# Fitting a small helical binder to a greasy, positively charged helical surface

The target was hyaluronan synthase from Prevotellaceae, an enzyme that builds the sugar polymer hyaluronan; the chain used here may be only one domain of it. The site posed a mixed chemical problem. Most of it was hydrophobic and rich in aromatic rings, with F245, Y252, F255, F290, F293, L302, L303, Y307 and F310 presented largely from helices. Around that greasy surface sat positive charges, including R284, K286, K305 and K311. A binder therefore had to cover oily side chains closely while placing its own charges sensibly.

Target sequence: MKKLSILIPAYNVERWLPRCLNSILSQVEDDIEIVIVDDGSTDTTLQCANEFAEKWNDIRVFSKHNEGVGAARNYLLDKACGEFIWFVDSDDYIAEGALRHIFSELNSTIDLLSVSYNGGVFTPFEGSATEYIQKGYINGYLWTKIIRRSVIEDAHIRFDPQRYSQEDWFFLMQVYPLLGNIKQITLQAYVYCDDNENSVMREAHAEHTRRNVADSRETICNFKRFIDSHRDQSYSRAYEQWMNFSAAGYLYSLFPIDYAMEEIKNDIKIFREKGVYPVGKTGRRKADLFLMFANHEKIYLLLVKLYRIFK

The starting binder was a 63-residue miniprotein. Its N-terminal loop lay near W242, F245 and G249 of the target. Its first helix ran over Y252, F290, L303 and Y307, and its later segments met I309 and F310.

Starting binder sequence: MDDFFDKSDDYRRIIFALMYLLGNKDKFKNEEDLYQAAKKVFGEDFDRDSDNFKKLYDYFLKN

In silico complex, binder last:
Amino acid sequence: MKKLSILIPAYNVERWLPRCLNSILSQVEDDIEIVIVDDGSTDTTLQCANEFAEKWNDIRVFSKHNEGVGAARNYLLDKACGEFIWFVDSDDYIAEGALRHIFSELNSTIDLLSVSYNGGVFTPFEGSATEYIQKGYINGYLWTKIIRRSVIEDAHIRFDPQRYSQEDWFFLMQVYPLLGNIKQITLQAYVYCDDNENSVMREAHAEHTRRNVADSRETICNFKRFIDSHRDQSYSRAYEQWMNFSAAGYLYSLFPIDYAMEEIKNDIKIFREKGVYPVGKTGRRKADLFLMFANHEKIYLLLVKLYRIFK
Amino acid sequence: MDDFFDKSDDYRRIIFALMYLLGNKDKFKNEEDLYQAAKKVFGEDFDRDSDNFKKLYDYFLKN
Repeated sequence: MKKLSILIPAYNVERWLPRCLNSILSQVEDDIEIVIVDDGSTDTTLQCANEFAEKWNDIRVFSKHNEGVGAARNYLLDKACGEFIWFVDSDDYIAEGALRHIFSELNSTIDLLSVSYNGGVFTPFEGSATEYIQKGYINGYLWTKIIRRSVIEDAHIRFDPQRYSQEDWFFLMQVYPLLGNIKQITLQAYVYCDDNENSVMREAHAEHTRRNVADSRETICNFKRFIDSHRDQSYSRAYEQWMNFSAAGYLYSLFPIDYAMEEIKNDIKIFREKGVYPVGKTGRRKADLFLMFANHEKIYLLLVKLYRIFK
Repeated sequence: MDDFFDKSDDYRRIIFALMYLLGNKDKFKNEEDLYQAAKKVFGEDFDRDSDNFKKLYDYFLKN
């Protein structure tokens, strides 16, 4: 059994995939497998991946029709054979020397190793998952987490296959409570890149924006359902604050986008029905200040209207 | 999502400026009161003759 499976979803990344793979292959040890799924690319991404696999026995390449990153990651989980898994996005890369350091940290005493990235350094931690959650160290950065595969498989945790965005943080929130021990280190092992003009961060068509909004709304509602079905846990207070912060962020995100006022009213109705709105305390000063206004539907809608006039 | 409220940009400044104006609306008894508040939250060079100020006036003072 390999020590680590590096799981790479790929869609229209012919320009970036070589950078990603070369960063891994330049430091690869015998105890790694690299699993790539081409999610129905329309460029030469699949051919690029296959050329690497011809040169390197540790690379396994699969291809499927396009279904989005959540489905692609589920496909990768089904193929993974390593003791630990690490999701690495095909338009990013890993830092020089990262694998040697990561391997020195992976052992039978931990279920998750959290690394830092080029955008920030996480607070170091070693201890129980319960303490990690209660201290508020949880985050949604999937590609900074190296996770014991058996935790995911034994609980049958998968990404929502209908999501094109938001899938990573909800996946992690389902994983965290099942972990024994966690280690979080300051090593900036992951290099997040914003130079892929084909990424979901590109300004998109109105259809793409509407899909992202729907994914966010549905994921918040699903997390609310998760919290309600797992009451009175050691992590419940922290998870309620996270859910409230996510909902506040959702309402805040609607200001600058081309999303009709009637659709916003419908979203608030959905959130009321699910028990998300009015939004509870987040423990974050600016978010809680925003909610003092946004928790009053008429005032919230007025703020959105006034903002859009000023744009 | 963790950095959403902590970003410093025009988007965030405008929203919180409008919140300030709404929270203090009872203090605006005339156009001058509103204009001074608008300068405080939107900047010293905020234009009294702008369409934006006319929109604030219409909402806060005109009923």

Every structure and every binding outcome below is a model's prediction, not a laboratory result. Each variant was compared with the baseline, meaning the best design up to that point.

**Variant 1.** The mutation F5Y added a hydroxyl to a ring in the binder's N-terminal loop. It ranked level with the baseline, which stayed unchanged. Before the mutation, F5 was buried among the target's F245, A248, G249, Y252, K286, A287 and F290. Afterwards, Y5 kept no steady contact with the target, and binder R12 no longer sat close to the like-charged K286. The added polarity may have suited this oily pocket poorly, but the contacts do not explain why so large a loss left the ranking level.

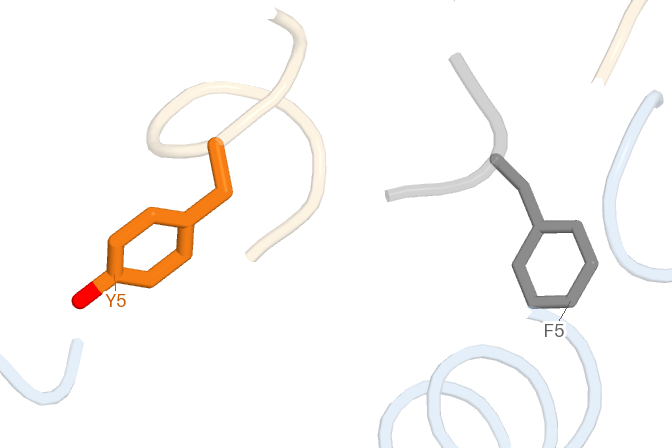
Close-up of F5Y, with the old side chain in gray and the new one in orange; no target residue, which would be blue, is close enough to be drawn. Here and below, any dashes link polar atoms that lie close in one sampled model; the text goes by what most predictions agree on, which may be fewer bonds.

**Variant 2.** F4W enlarged the neighboring aromatic side chain in the same loop. The variant was predicted to bind about as tightly as the baseline, so F4 was kept. The original phenylalanine touched only G249 of the target. The tryptophan reached F245, A248, G249 and Y252, and its side chain formed a hydrogen bond to the backbone of F245. Its larger aromatic surface probably accounts for the wider reach, yet the extra contacts brought no predicted gain.

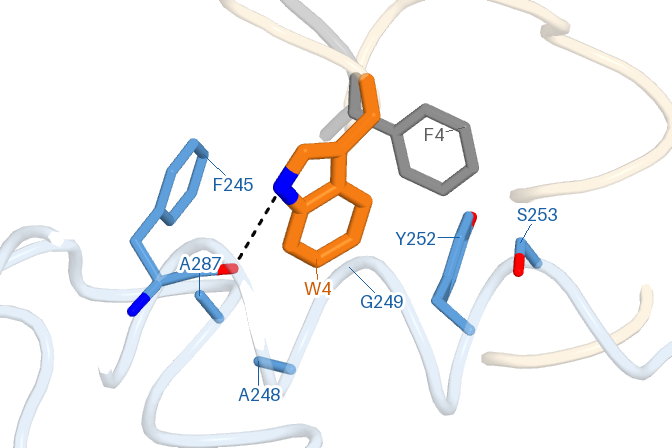
Close-up of F4W beside target residues F245, A248, G249, Y252, S253 and A287.

**Variant 3.** At the very start of the binder, M1F replaced a flexible side chain with a rigid ring. Its score was on a par with the baseline, and M1 was retained. M1 had rested against the target's S246, whereas F1 made only marginal contact with F245. One weak contact was exchanged for another, which may be why little changed.

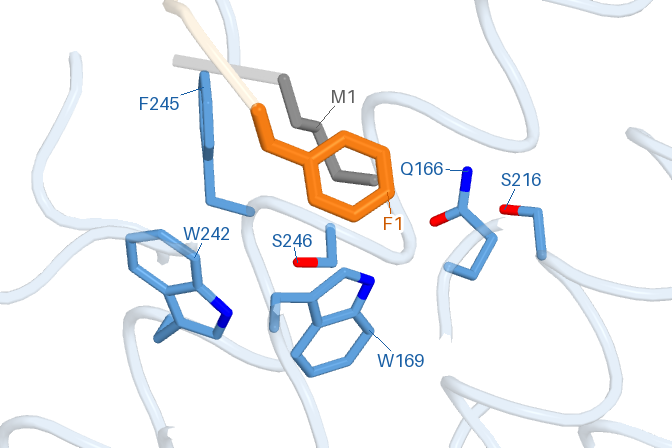
Close-up of M1F near target residues Q166, W169, S216, W242, F245 and S246.

**Variant 4.** M19I put a shorter, branched side chain in the middle of helix 1. This variant ranked worse, and the baseline kept its methionine. M19 had filled a space bordered by L289, F290, F293 and L303 of the target. I19 still met F290, F293 and L303 but lost L289, while the binder's F16 gained contact with F290. The shorter side chain may have filled the space less completely.

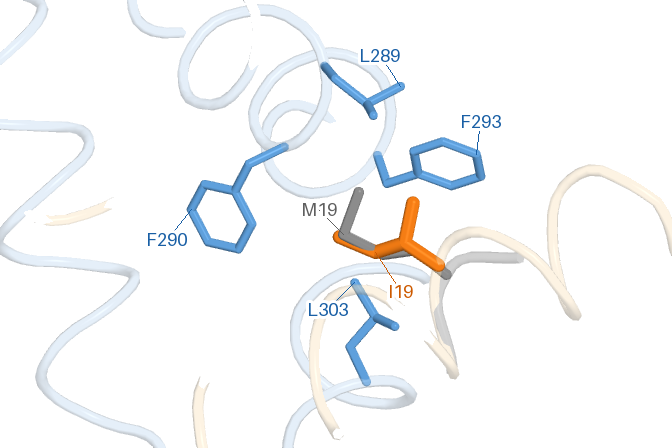
Close-up of M19I with target residues L289, F290, F293 and L303.

**Variant 5.** The mutation F16T swapped a large aromatic residue on helix 1 for a small, partly polar one. No clear change in binding was predicted, and F16 stayed in the baseline. F16 had leaned on Y252, K286 and L289 of the target. T16 held none of these contacts steadily, and the binder's M19 also lost its contact with L289. Threonine's small size fits the lost reach, but the contacts do not show what made up for it.

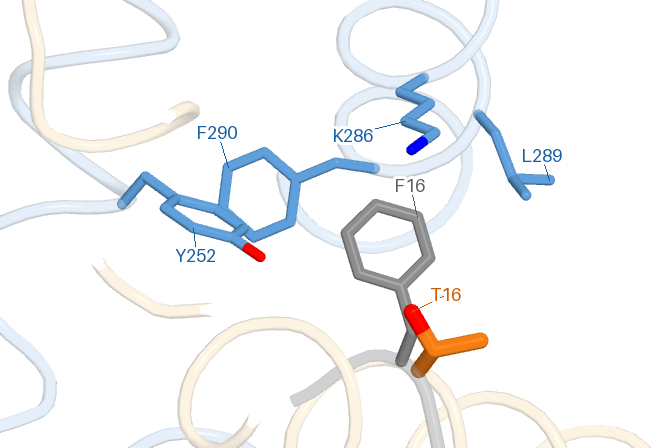
Close-up of F16T near target residues Y252, K286, L289 and F290.

**Variant 6.** Two mutations came together here: F42Y on helix 2 and K55R on helix 3. The pair was predicted to weaken binding, so neither was carried forward. F42 had pressed against the target's F310, a contact that Y42 did not keep. R55 preserved the lysine's side-chain hydrogen bond to the backbone of I309 and its packing there, and it also met F310. Elsewhere, the binder's M1 gained contact with W242. The lost F310 contact at position 42 is a plausible cause, since tyrosine is more polar, but the pair was never separated.

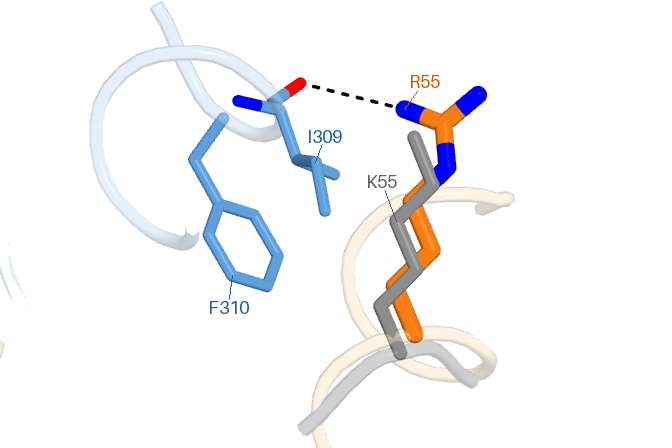
Close-up of K55R, one of the two mutations in this variant, with target residues I309 and F310.

**Variant 7.** L22M exchanged one hydrophobic side chain for another near the end of helix 1. It scored about the same as the baseline, which kept L22. Both the leucine and the methionine packed against L302 and L303 of the target. Their similar oily character probably made them close to interchangeable here.

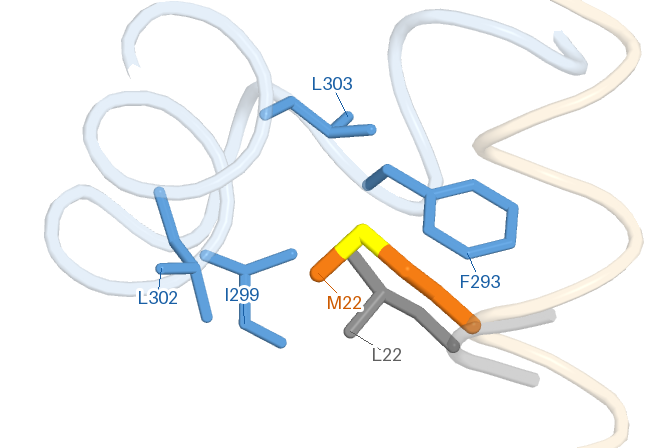
Close-up of L22M with target residues F293, I299, L302 and L303.

**Variant 8.** F4W was tried again, this time joined to I15M on helix 1. Together, F4W/I15M scored below the baseline, and both original residues were kept. W4 again covered F245, A248, G249 and Y252, now with A287 as well, and repeated its side-chain hydrogen bond to the backbone of F245. M15 held on to Y252, F255 and F290 but lost the target's Y307, which I15 had touched. Because F4W alone had made little difference, suspicion falls on I15M, although that mutation was not tested by itself.

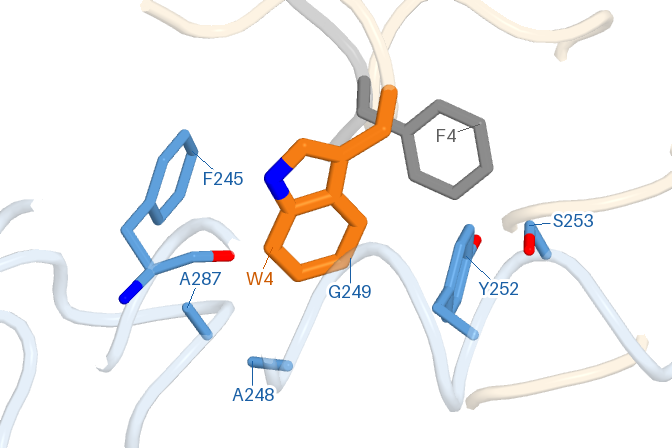
Close-up of F4W, one of the two mutations in this variant, with target residues F245, A248, G249, Y252, S253 and A287.

**Variant 9.** I15W placed a much bulkier aromatic side chain at that same helix 1 position. The complex was predicted to be strongly destabilized, and I15 remained in the baseline. The isoleucine had sat among Y252, F255, F290 and Y307 of the target. With tryptophan, the model could not settle on a binding arrangement it trusted, so no new contacts can be described. The likeliest reason is that the larger side chain did not fit the space.

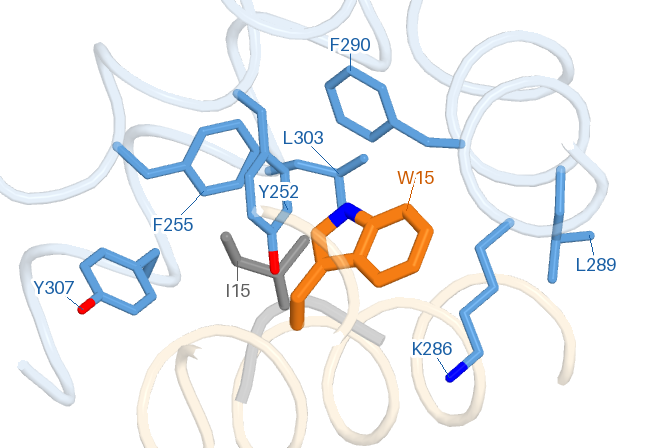
Close-up of I15W near target residues Y252, F255, K286, L289, F290, L303 and Y307.

**Variant 10.** F4P in the loop and Y11F on helix 1 were introduced together. This variant ranked better and became the new baseline, carrying both mutations. P4 touched F245 and Y252 of the target, where F4 had touched G249. F11 gave up the tyrosine's side-chain hydrogen bond to the backbone of Y252, kept its packing on Y252, P256 and Y307, and added F255. Nearby, the binder's D3 packed on F245 and formed a salt bridge with R284, while R12 packed on K286. The new pairing of opposite charges may have helped, but the credit cannot be divided between the two mutations.

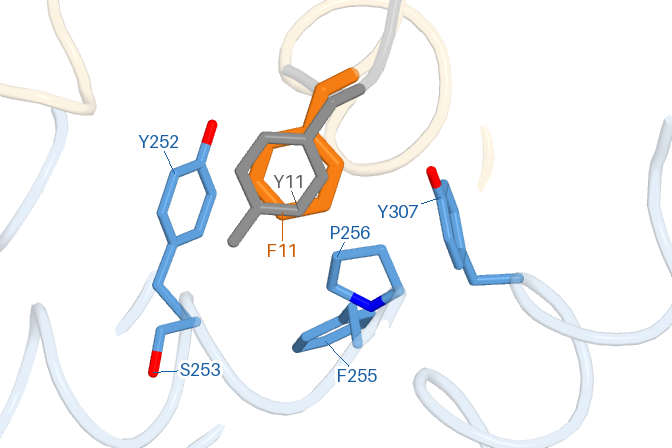
Close-up of Y11F, one of the two mutations in this variant, with target residues Y252, S253, F255, P256 and Y307.

**Variant 11.** On helix 3, N52Q lengthened a polar side chain while keeping its amide group. It was predicted to bind as tightly as the baseline, no more and no less, and N52 was retained. Both the asparagine and the glutamine packed on the target's F310. That shared contact is consistent with the level result.

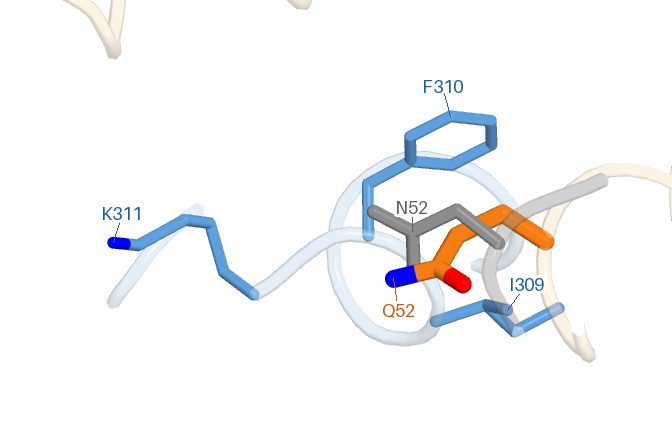
Close-up of N52Q with target residues I309, F310 and K311.

**Variant 12.** F46L removed an aromatic ring from the loop between the binder's second and third helices. Weaker binding was predicted, and the baseline kept F46. The phenylalanine had packed on F310 of the target; the leucine made no steady contact. Leucine is smaller and lacks a ring, which may explain why it failed to hold on to F310.

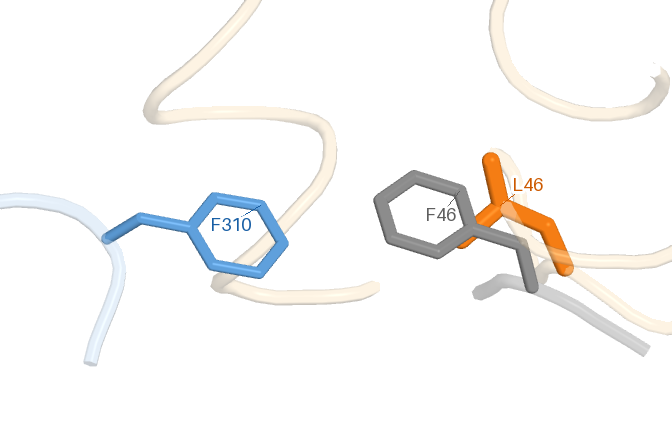
Close-up of F46L with target residue F310.

**Variant 13.** F11M changed the helix 1 position that had already gone from tyrosine to phenylalanine. The variant scored above the baseline and replaced it, so M11 was carried forward. M11 kept the packing on Y252, P256 and Y307 of the target but lost F255. A flexible hydrophobic side chain may have suited this spot better than a rigid ring, though the contact list alone does not show a gain.

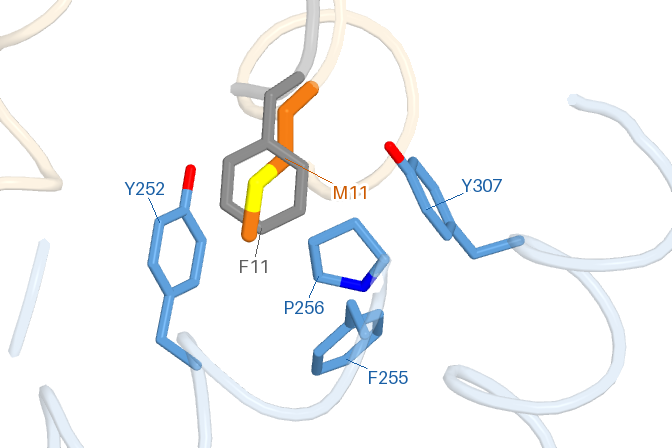
Close-up of F11M with target residues Y252, F255, P256 and Y307.

**Variant 14.** L22P set a proline into helix 1. Binding was predicted to be far weaker, and L22 stayed. The leucine had packed on L302 and L303 of the target, but the model found no dependable placement for the proline variant. Proline commonly disrupts helices, so damage to helix 1 itself is a reasonable inference.

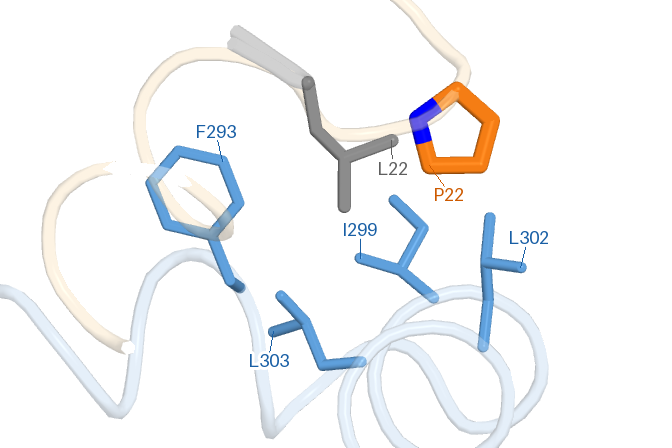
Close-up of L22P laid onto the earlier design's pose, with target residues F293, I299, L302 and L303.

**Variant 15.** N52Q returned, now on the baseline that carried M11. This time it was predicted to strengthen binding, and Q52 joined the baseline. N52 had packed on F310 of the target; Q52 packed on both I309 and F310. The binder's I14 and L18 also gained F310, while L22 exchanged L302 for F293 and K55 lost its hydrogen bond to the backbone of I309. Glutamine's extra length may have helped it reach I309, but the earlier level result shows that the benefit depended on the surrounding design.

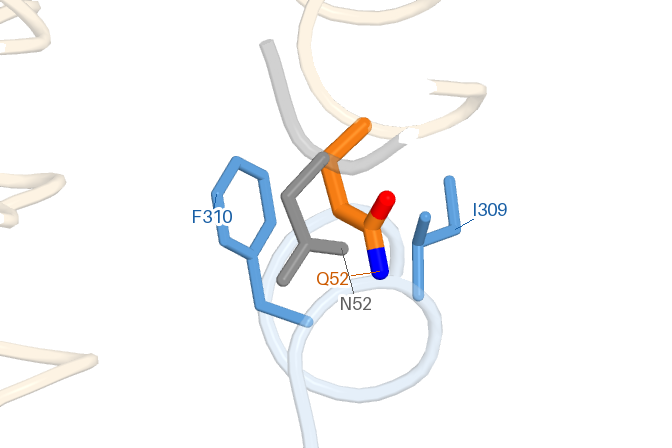
Close-up of N52Q on the later baseline, with target residues I309 and F310.

**Variant 16.** I14S replaced an oily helix 1 residue with a small polar one. The variant ranked worse, leaving the baseline as it was. I14 had packed on Y307 and F310 of the target, but S14 kept only Y307. The binder's L18 also lost F310, although L22 regained L302. Serine's small, polar side chain probably covered this hydrophobic patch less well.

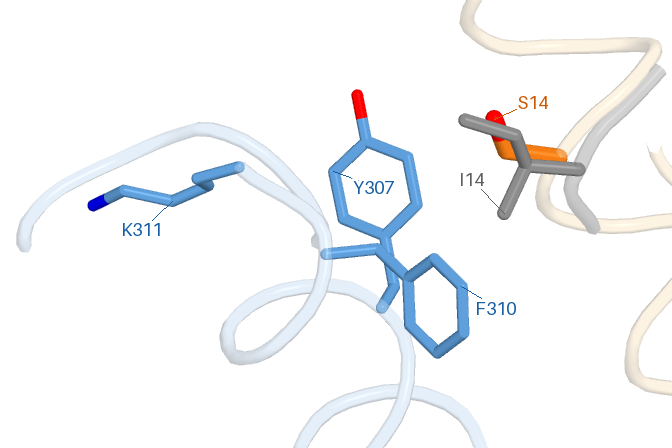
Close-up of I14S with target residues Y307, F310 and K311.

The best design overall was therefore the one from variant 15, which carried F4P, Y11M and N52Q relative to the start. It ranked far better than the starting binder, and its interface was modelled with confidence.

Final binder sequence: MDDPFDKSDDMRRIIFALMYLLGNKDKFKNEEDLYQAAKKVFGEDFDRDSDQFKKLYDYFLKN

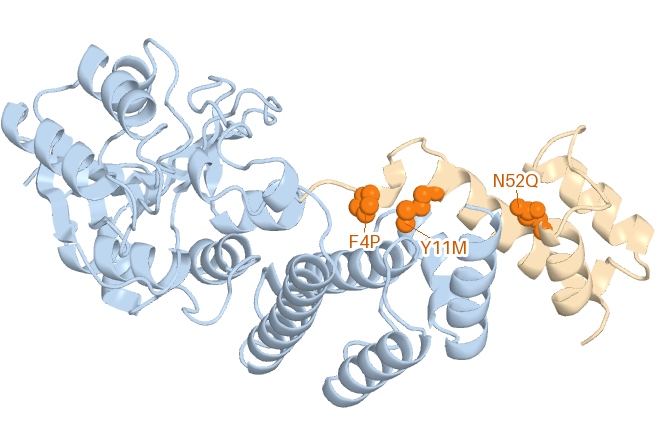
The whole final complex, with the target in pale blue, the binder in pale orange and the side chains that differ from the start shown as orange spheres.

**What this target wants from a binder.** The predictions favor a helix 1 with a well-fitted hydrophobic face. Position 15 needs a side chain the size and shape of isoleucine: tryptophan was strongly disfavored, and methionine fell short in a pair. Position 19 favors methionine over isoleucine, and position 14 favors isoleucine over serine. Position 22 accepts leucine or methionine but not proline. At position 11, methionine was preferred to phenylalanine.

Around the target's F310, the predictions favor phenylalanine at position 46 and glutamine at position 52, the latter only in the later design. Phenylalanine at position 42 also looks worth keeping, with some doubt, because its replacement was tested alongside K55R.

The N-terminal loop was more forgiving. Single changes at positions 1, 4 and 5 left the ranking level, as did threonine at position 16 on helix 1. Proline at position 4 belongs to a successful pair, so its own value is uncertain. Acidic residues suit the positive rim: in the final model, D3 pairs with R284 and D6 with K286. R12 still lies close to the like-charged K286, an untested weak point.

What to avoid, on these predictions, is oversized bulk at position 15, proline within helix 1, and small or polar replacements where oily side chains cover Y307 and F310. Adding contacts is not enough by itself, as tryptophan at position 4 showed.